Student: The target is an MD-2-related lipid-recognition domain-containing protein from Monotremata, or possibly one domain of it.

Target sequence: MRISLAVLVTSALLGPCHSLDWPIHTACKEDGLEVLYQSCDPFQDFGLSIDHCSKQLGSYLNVRFAIILRRDIQELFIDINFFSKGASILSYSLPVCELDFPQFTFCGRRKGEQIYFNGPINIPSIPVIQGEYHVSVTLFNGQQNSIACANFTVISL

Starting binder: GLALIAYIILEELKQEIRKRQRETSELIEELRRKYGDGPKAQEYIKKLQKNMKRREERMKKYDAQQEALANN

The predicted pose of the binder on its target:
């Protein structure tokens, strides 16, 4: 085996000695609500910020979102999986980009492009009940290639 | 609780599918009127029809999930 010392040293410098995961980020912390996320994509971290989050979430949130595309996204789907006590309690899939509904300006962008999105997303207007929630989110294209992966922790006081 | 939130989310997703099915049907009619039996238009219409079928399958999944939630 001819693994160079540079490869071994680089591997040690890229992660903590007891963790190889991406950092946990705060997407928002306001008015008794805190949203944390961690990339589960093995190839990249990504940026996410939510403007003005609170326990009484409105129908639209303004998000700032940045990733690099490793695949084309003429079609884009999102899988959402809700967890309670380590068990999946609800999962569903919805389109973000469809051929006949490219609802975001980034729909149709190609491999190698950077996405920087700042704008509203529509979410259900429901109160966030007190507790700690875990949500897994995966984005994938029409060929089932992974585009992004994130684990969220939502803490509602 | 969570079951009610999940049910509401699924109902909103179903309503969006109904809206998109109507809009895509209208687009297909417009394409046929504007371009007739042209091969490029027919190819695009087939892709739209495939998406409508995929949205129908998603609707069925949402219905089943709502039924499971209602049955506690």
């Amino acid at each position: 085996m001819r693994i160079s010392l540079a490869v071994l040293v680089t591997s040690a410098l890229l992660g903590p000695c007891h963790s190889l995961d991406w950092p946990i980020h705060t997407a928002c912390k306001e008015d008794g609500l805190e949203v944390l996320y961690q990339s589960c994509d093995p190839f990249q971290d990504f940026g996410l910020s939510i403007d003005h989050c609170s326990k009484q979430l409105g129908s639209y949130l303004n998000v700032r979102f940045a990733i690099i595309l490793r695949r084309d996204i003429q079609e884009l789907f999102i899988d959402i999986n809700f967890f309670s006590k380590g068990a999946s309690i609800l999962s569903y899939s919805l389109p973000v980009c469809e051929l006949d509904f490219p609802q975001f300006t980034f729909c149709g962008r190609r491999k190698g492009e950077q996405i920087y999105f700042n704008g509203p997303i529509n979410i259900p207007s429901i109160p966030v009940i007190q507790g700690e929630y875990h949500v897994s989110v995966t984005l994938f294209n029409g060929q089932q290639n992974s585009i992004a992966c994130a684990n969220f922790t939502v803490i509602s006081l | 609780g969570l079951a009610l939130i999940a049910y509401i989310i699924l109902e909103e997703l179903k309503q969006e599918i109904r809206k998109r099915q109507r809009e895509t049907s209208e687009l297909i009619e417009e394409l046929r009127r504007k371009y007739g039996d042209g091969p490029k238009a027919q190819e695009y219409i087939k892709k739209l029809q495939k998406n409508m079928k995929r949205r129908e399958e998603r609707m069925k999944k949402y219905d089943a999930q709502q039924e499971a939630l209602a049955n506690n």

Tutor: Every structure and binding outcome we discuss is computed, not measured.

Student: What happens with A6P and R55F?

Tutor: That candidate is predicted to bind much more weakly than the starting design, our template, and has no reliable pose. Proline can disrupt the binder's first helix, where Ala6 meets target Leu90. Phenylalanine cannot reproduce the salt bridges from Arg55, on the second helix, to target Glu98 and Asp100. Either could be responsible.

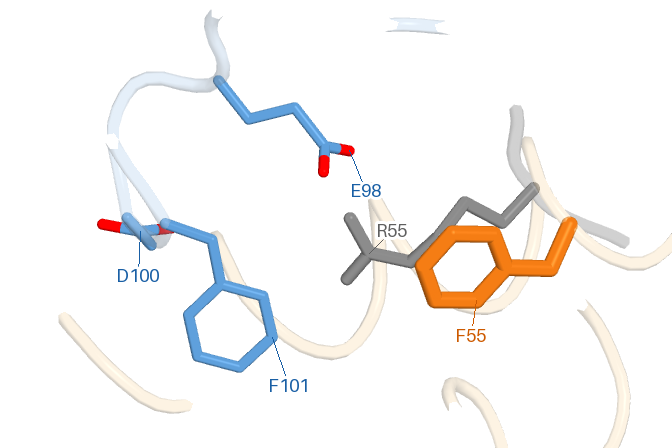
R55F beside target Glu98, Asp100 and Phe101, with the old side chain gray, the new one orange and target residues blue. Each close-up shows one of several predicted models, with close polar atoms joined by dashes; the discussion ignores those that don't recur across predictions.

Student: And A6I with E26K?

Tutor: Predicted binding is about the same, so the template stays. Isoleucine rests against target Leu90 as alanine does, and neither residue at binder position 26 makes a lasting contact.

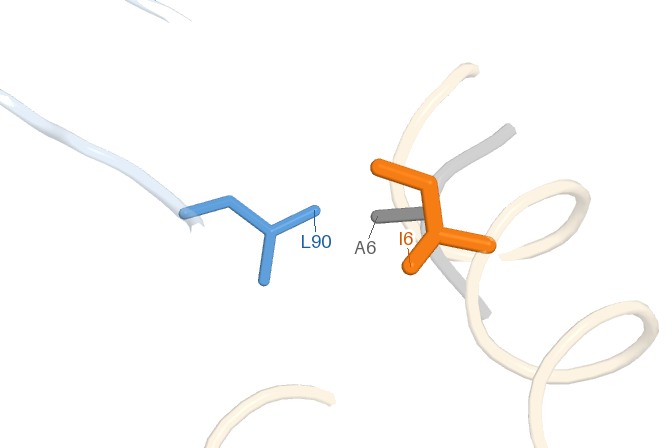
A6I beside target Leu90.

Student: How about R20F, L48D and R58S?

Tutor: This one is expected to bind far more weakly, and its placement is uncertain. Binder Arg20 and Arg58 both pair with target Glu98, and neither replacement is charged. L48D also puts a negative charge where leucine meets target Asp100, plausibly causing repulsion.

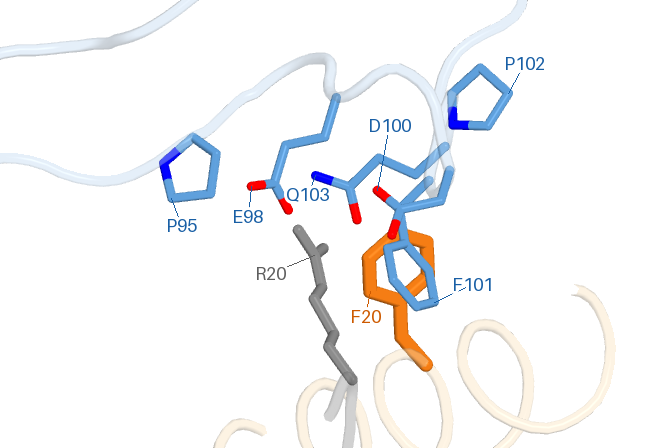
R20F laid onto the template's pose, near target Glu98, Phe101 and Gln103.

Student: What does R20L do alone?

Tutor: It is predicted to bind much more weakly. Besides bridging to target Glu98, arginine lies against Phe101 and hydrogen-bonds to Gln103. Leucine keeps none of this and the binder shifts, suggesting that the long, charged side chain anchors the pose.

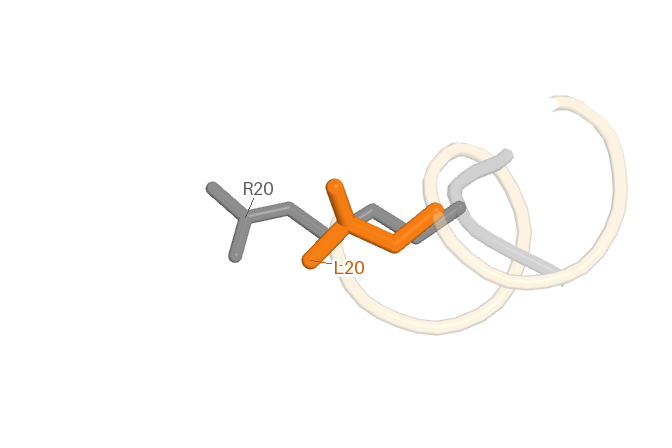
R20L, with the template laid onto the new pose and no target residue close enough to draw.

Student: What about E23F, T24F and Q65Y?

Tutor: The prediction is far weaker binding, with no trustworthy pose. In the template, Glu23 leans on target Phe101, Thr24 hydrogen-bonds to target Asp100, and Gln65 to the backbone of target Ser91. Bulky rings may fit these sites poorly, but their effects cannot be separated.

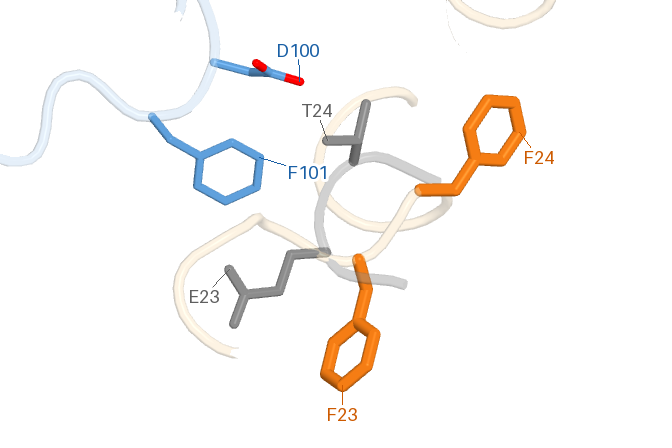
T24F and E23F laid onto the template's pose, near target Asp100 and Phe101.

Student: And L13Q, R20E and R55I?

Tutor: Together they are predicted to bind much more weakly, again without a settled position. Glutamine brings polarity to binder Leu13's hydrophobic contact with target Tyr92 and Leu94. The other mutations remove positive charge facing target Glu98, and Glu20 would probably repel it.

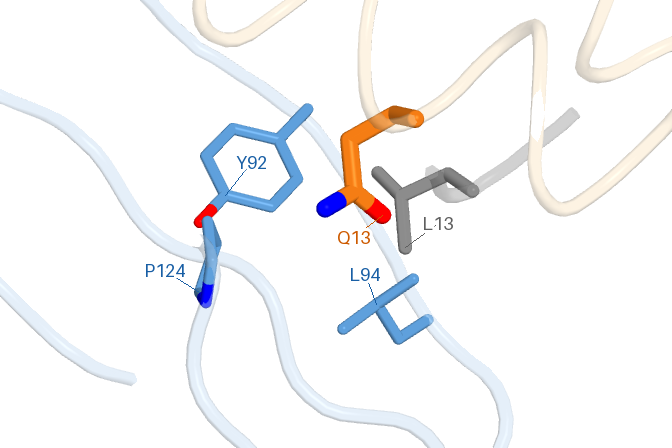
L13Q near target Tyr92, Leu94 and Pro124.

Student: What does T24M give?

Tutor: A candidate predicted to bind more weakly. Methionine lacks threonine's hydroxyl and only grazes target Asp100, while binder Glu23 and Arg55 lose contact with target Phe101. A small hydrogen-bond donor seems to suit this spot.

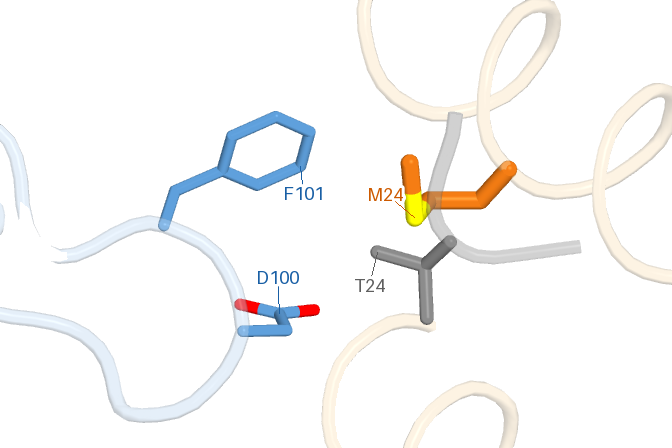
T24M beside target Asp100 and Phe101.

Student: How do R20K, E23M and R55K fare?

Tutor: The candidate is expected to bind more weakly. The lysines preserve the salt bridges, and Met23 still meets target Phe101. However, Lys20 loses the hydrogen bond to target Gln103, and Lys55 no longer lies against Phe101. Arginine's broad, flat tip may offer more than charge, though E23M could contribute.

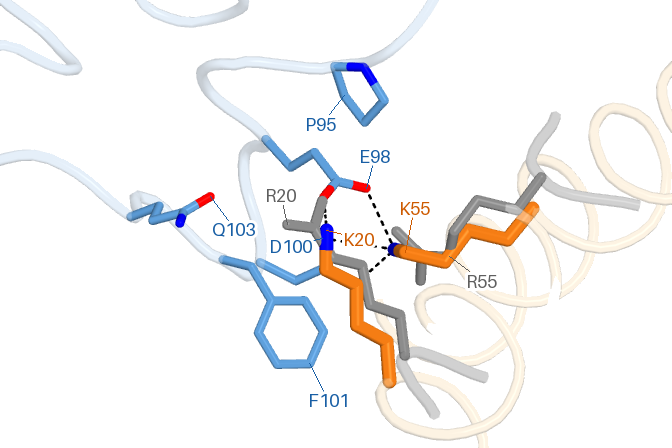
R55K and R20K near target Glu98, Asp100, Phe101 and Gln103.

Student: And R20T, E23I and N51S?

Tutor: Much weaker binding is predicted. Binder Ser51 gains a hydrogen bond to target Asp100, but Thr20 loses the salt bridge, and binder positions 20, 23 and 55 largely let go of target Phe101. Those losses apparently outweigh the gain.

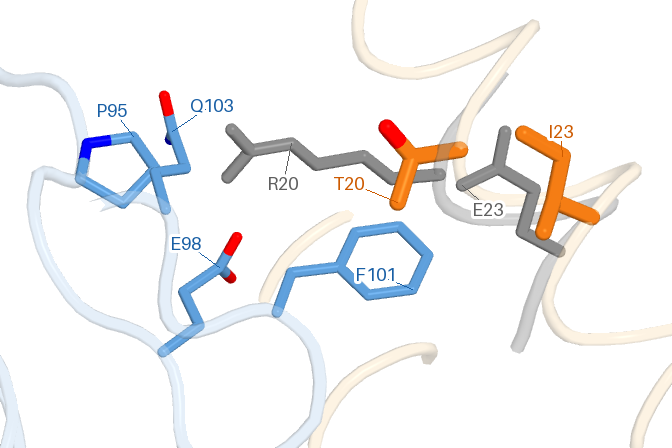
R20T and E23I near target Glu98, Phe101 and Gln103.

Student: What about L10Y, E26K and N51S?

Tutor: This candidate is predicted to bind more tightly and becomes the template. Where binder Leu10 makes no lasting contact, tyrosine reaches target Tyr92 and hydrogen-bonds to the backbone of target Ser91. Ser51 turns asparagine's glancing contact with target Asp100 into a hydrogen bond, while Lys26 stays unengaged. The new bonds plausibly outweigh contacts lost at binder Ile5 and Ala6, but no mutation earns individual credit.

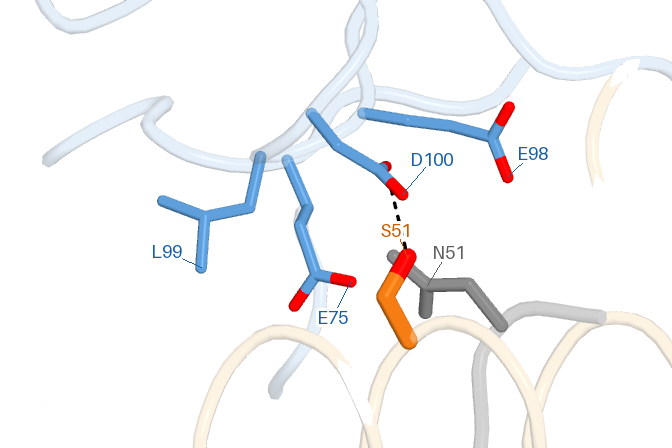
N51S near target Glu75, Leu99 and Asp100.

Student: On that template, what do R20Q and R55N do?

Tutor: The pair is predicted to bind far more weakly. Both neutral amides lose touch with the target, the pose shifts, and binder Thr24 parts from target Asp100. Polarity without charge seems insufficient here.

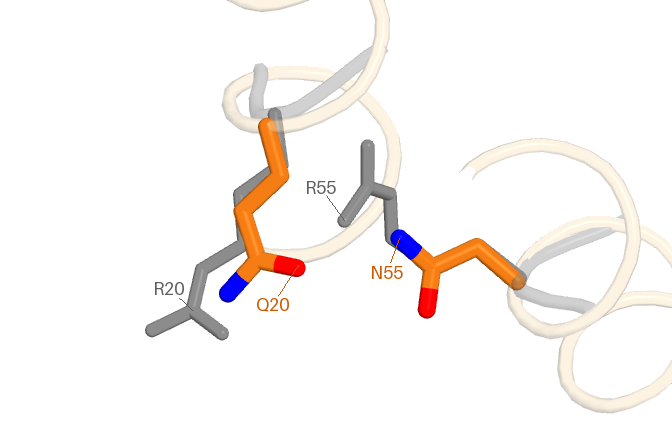
R20Q and R55N, with the template laid onto the new pose and no target residue close enough to draw.

Student: And L2F, E23G and Y62R?

Tutor: Predicted binding is much weaker, with no dependable pose. Phenylalanine enlarges binder Leu2 beside target Ile89, glycine removes the side chain meeting target Phe101, and arginine replaces a tyrosine bonded to target Ser93's backbone. Glycine may also loosen the helix, but the cause is unresolved.

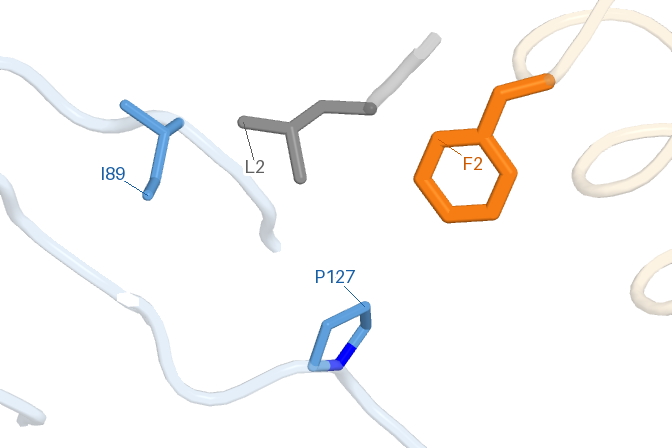
L2F laid onto the template's pose, near target Ile89 and Pro127.

Student: How about L13E with L48H?

Tutor: It is expected to bind much more weakly. Binder Glu13 scarcely reaches target Leu94, a hydrophobic partner better suited to leucine. His48 hydrogen-bonds to target Asp100 and binder Lys50 pairs with target Glu75, but binder Thr24 and Glu23 lose their contacts. New bonds need not mean a better interface.

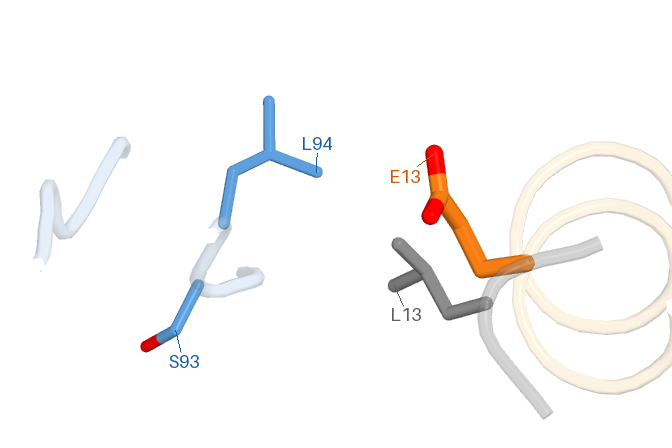
L13E beside target Ser93 and Leu94.

Student: And R58Q with Y62S?

Tutor: Predicted binding hardly changes, and the template stays. Binder Arg58 only brushes the target in this template. Gln58 picks up a hydrogen bond to target Ser93's backbone as position 62 loses its own, so one may compensate for the other.

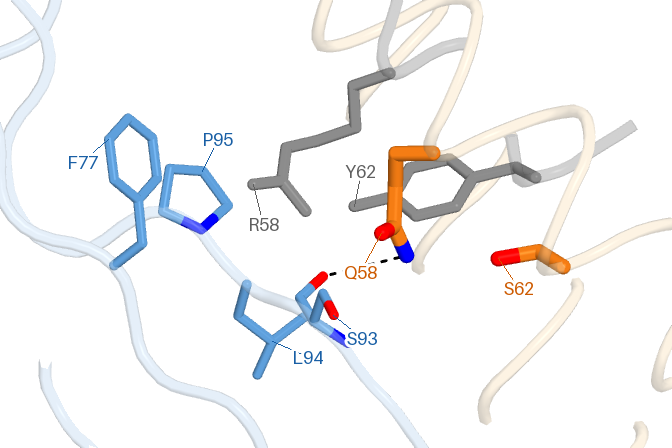
R58Q and Y62S near target Phe77, Ser93 and Pro95.

Student: What comes of I5E and R54K?

Tutor: The candidate is predicted to bind more tightly, so both mutations join the template. Binder Glu5 settles against target Pro127, which isoleucine only skims. Lys54 keeps arginine's salt bridge to target Glu75 and also nestles against that residue. Closer fit at either site could explain the gain.

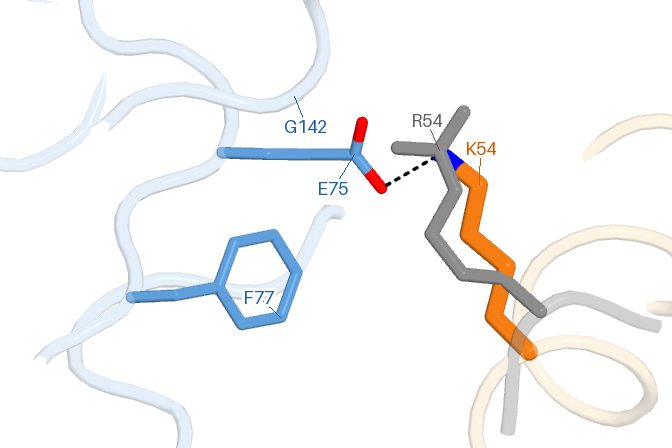
R54K near target Glu75, Phe77 and Gly142.

Student: What about R20T by itself?

Tutor: It is predicted to bind far more weakly. Short, uncharged threonine holds neither target Glu98 nor Phe101, and binder Arg55 also loses its close fit against both. The arginines may support each other's placement.

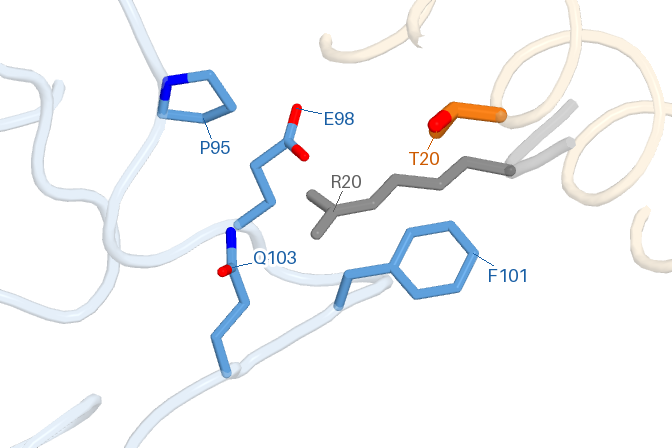
R20T near target Glu98, Phe101 and Gln103.

Student: And L13M, E23Y and R55Y?

Tutor: These are expected to bind much more weakly, and no reliable pose emerges. Methionine stays hydrophobic, but the tyrosines may crowd target Phe101, and binder Tyr55 cannot form salt bridges. Their separate contributions are unknown.

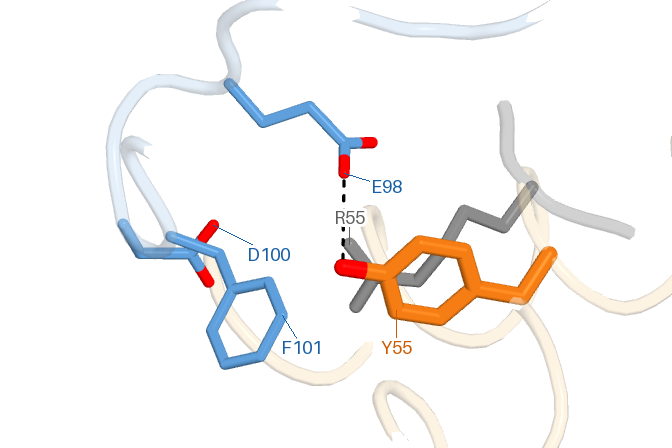
R55Y beside target Glu98, Asp100 and Phe101.

Student: What does A6I do alone?

Tutor: It is predicted to bind more tightly and becomes the template. Alanine grazes target Leu90, while isoleucine also reaches Ile89 and Ile126, though only lightly. Binder Leu2 and Ile9 gain contacts with target Ile126 and Ser125, respectively, but others disappear, including binder Ser51's hydrogen bond. The contacts do not clearly explain the gain. With E26K on the starting design, A6I makes little predicted difference, so context seems to matter.

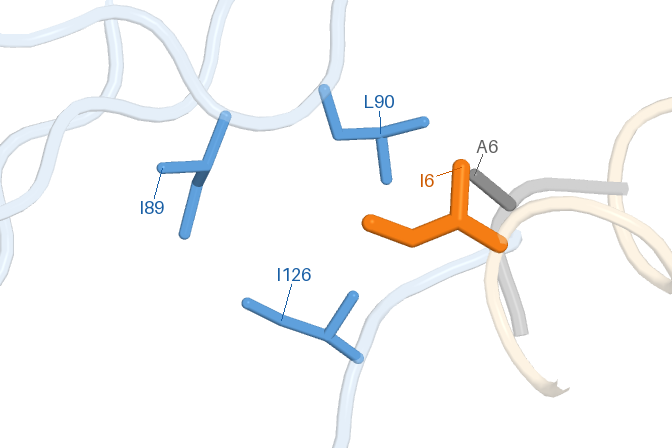
A6I near target Ile89, Leu90 and Ile126.

Student: Which design is best overall?

Tutor: This one, carrying I5E, A6I, L10Y, E26K, N51S and R54K. It is predicted to bind much more tightly than the start, with a confidently modelled interface.

Final binder: GLALEIYIIYEELKQEIRKRQRETSKLIEELRRKYGDGPKAQEYIKKLQKSMKKREERMKKYDAQQEALANN

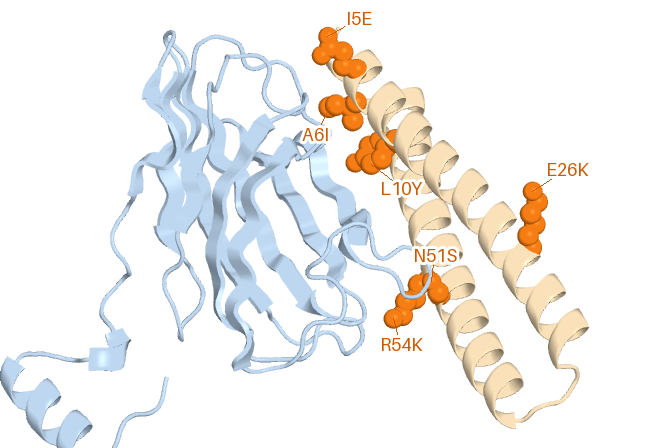
The final complex, with the target pale blue, the binder pale orange and side chains that differ from the start as orange spheres.

Student: So what does this target want from a binder?

Tutor: The predictions favor long, positive side chains facing the target loop that holds Glu98, Asp100 and Phe101. Binder Arg20 has the clearest support, with Thr24 as a small hydrogen-bond donor beside it. Arg55 also looks important, though it is never changed alone. Lys54 supplies a positive partner for target Glu75.

Along the target strand from Leu90 to Ser93, they favor hydrophobic binder residues such as Ile6 and Leu13, plus backbone hydrogen bonds from Tyr10 and from position 62 or 58. Binder Leu2, Glu5 and Ile9 cover the target loop from Ser125 to Pro127.

Avoid shortening or neutralizing binder Arg20, or putting a bulky hydrophobic residue at position 24. On less direct evidence, also avoid replacing Arg55, making position 13 polar, and placing proline or glycine within the first helix.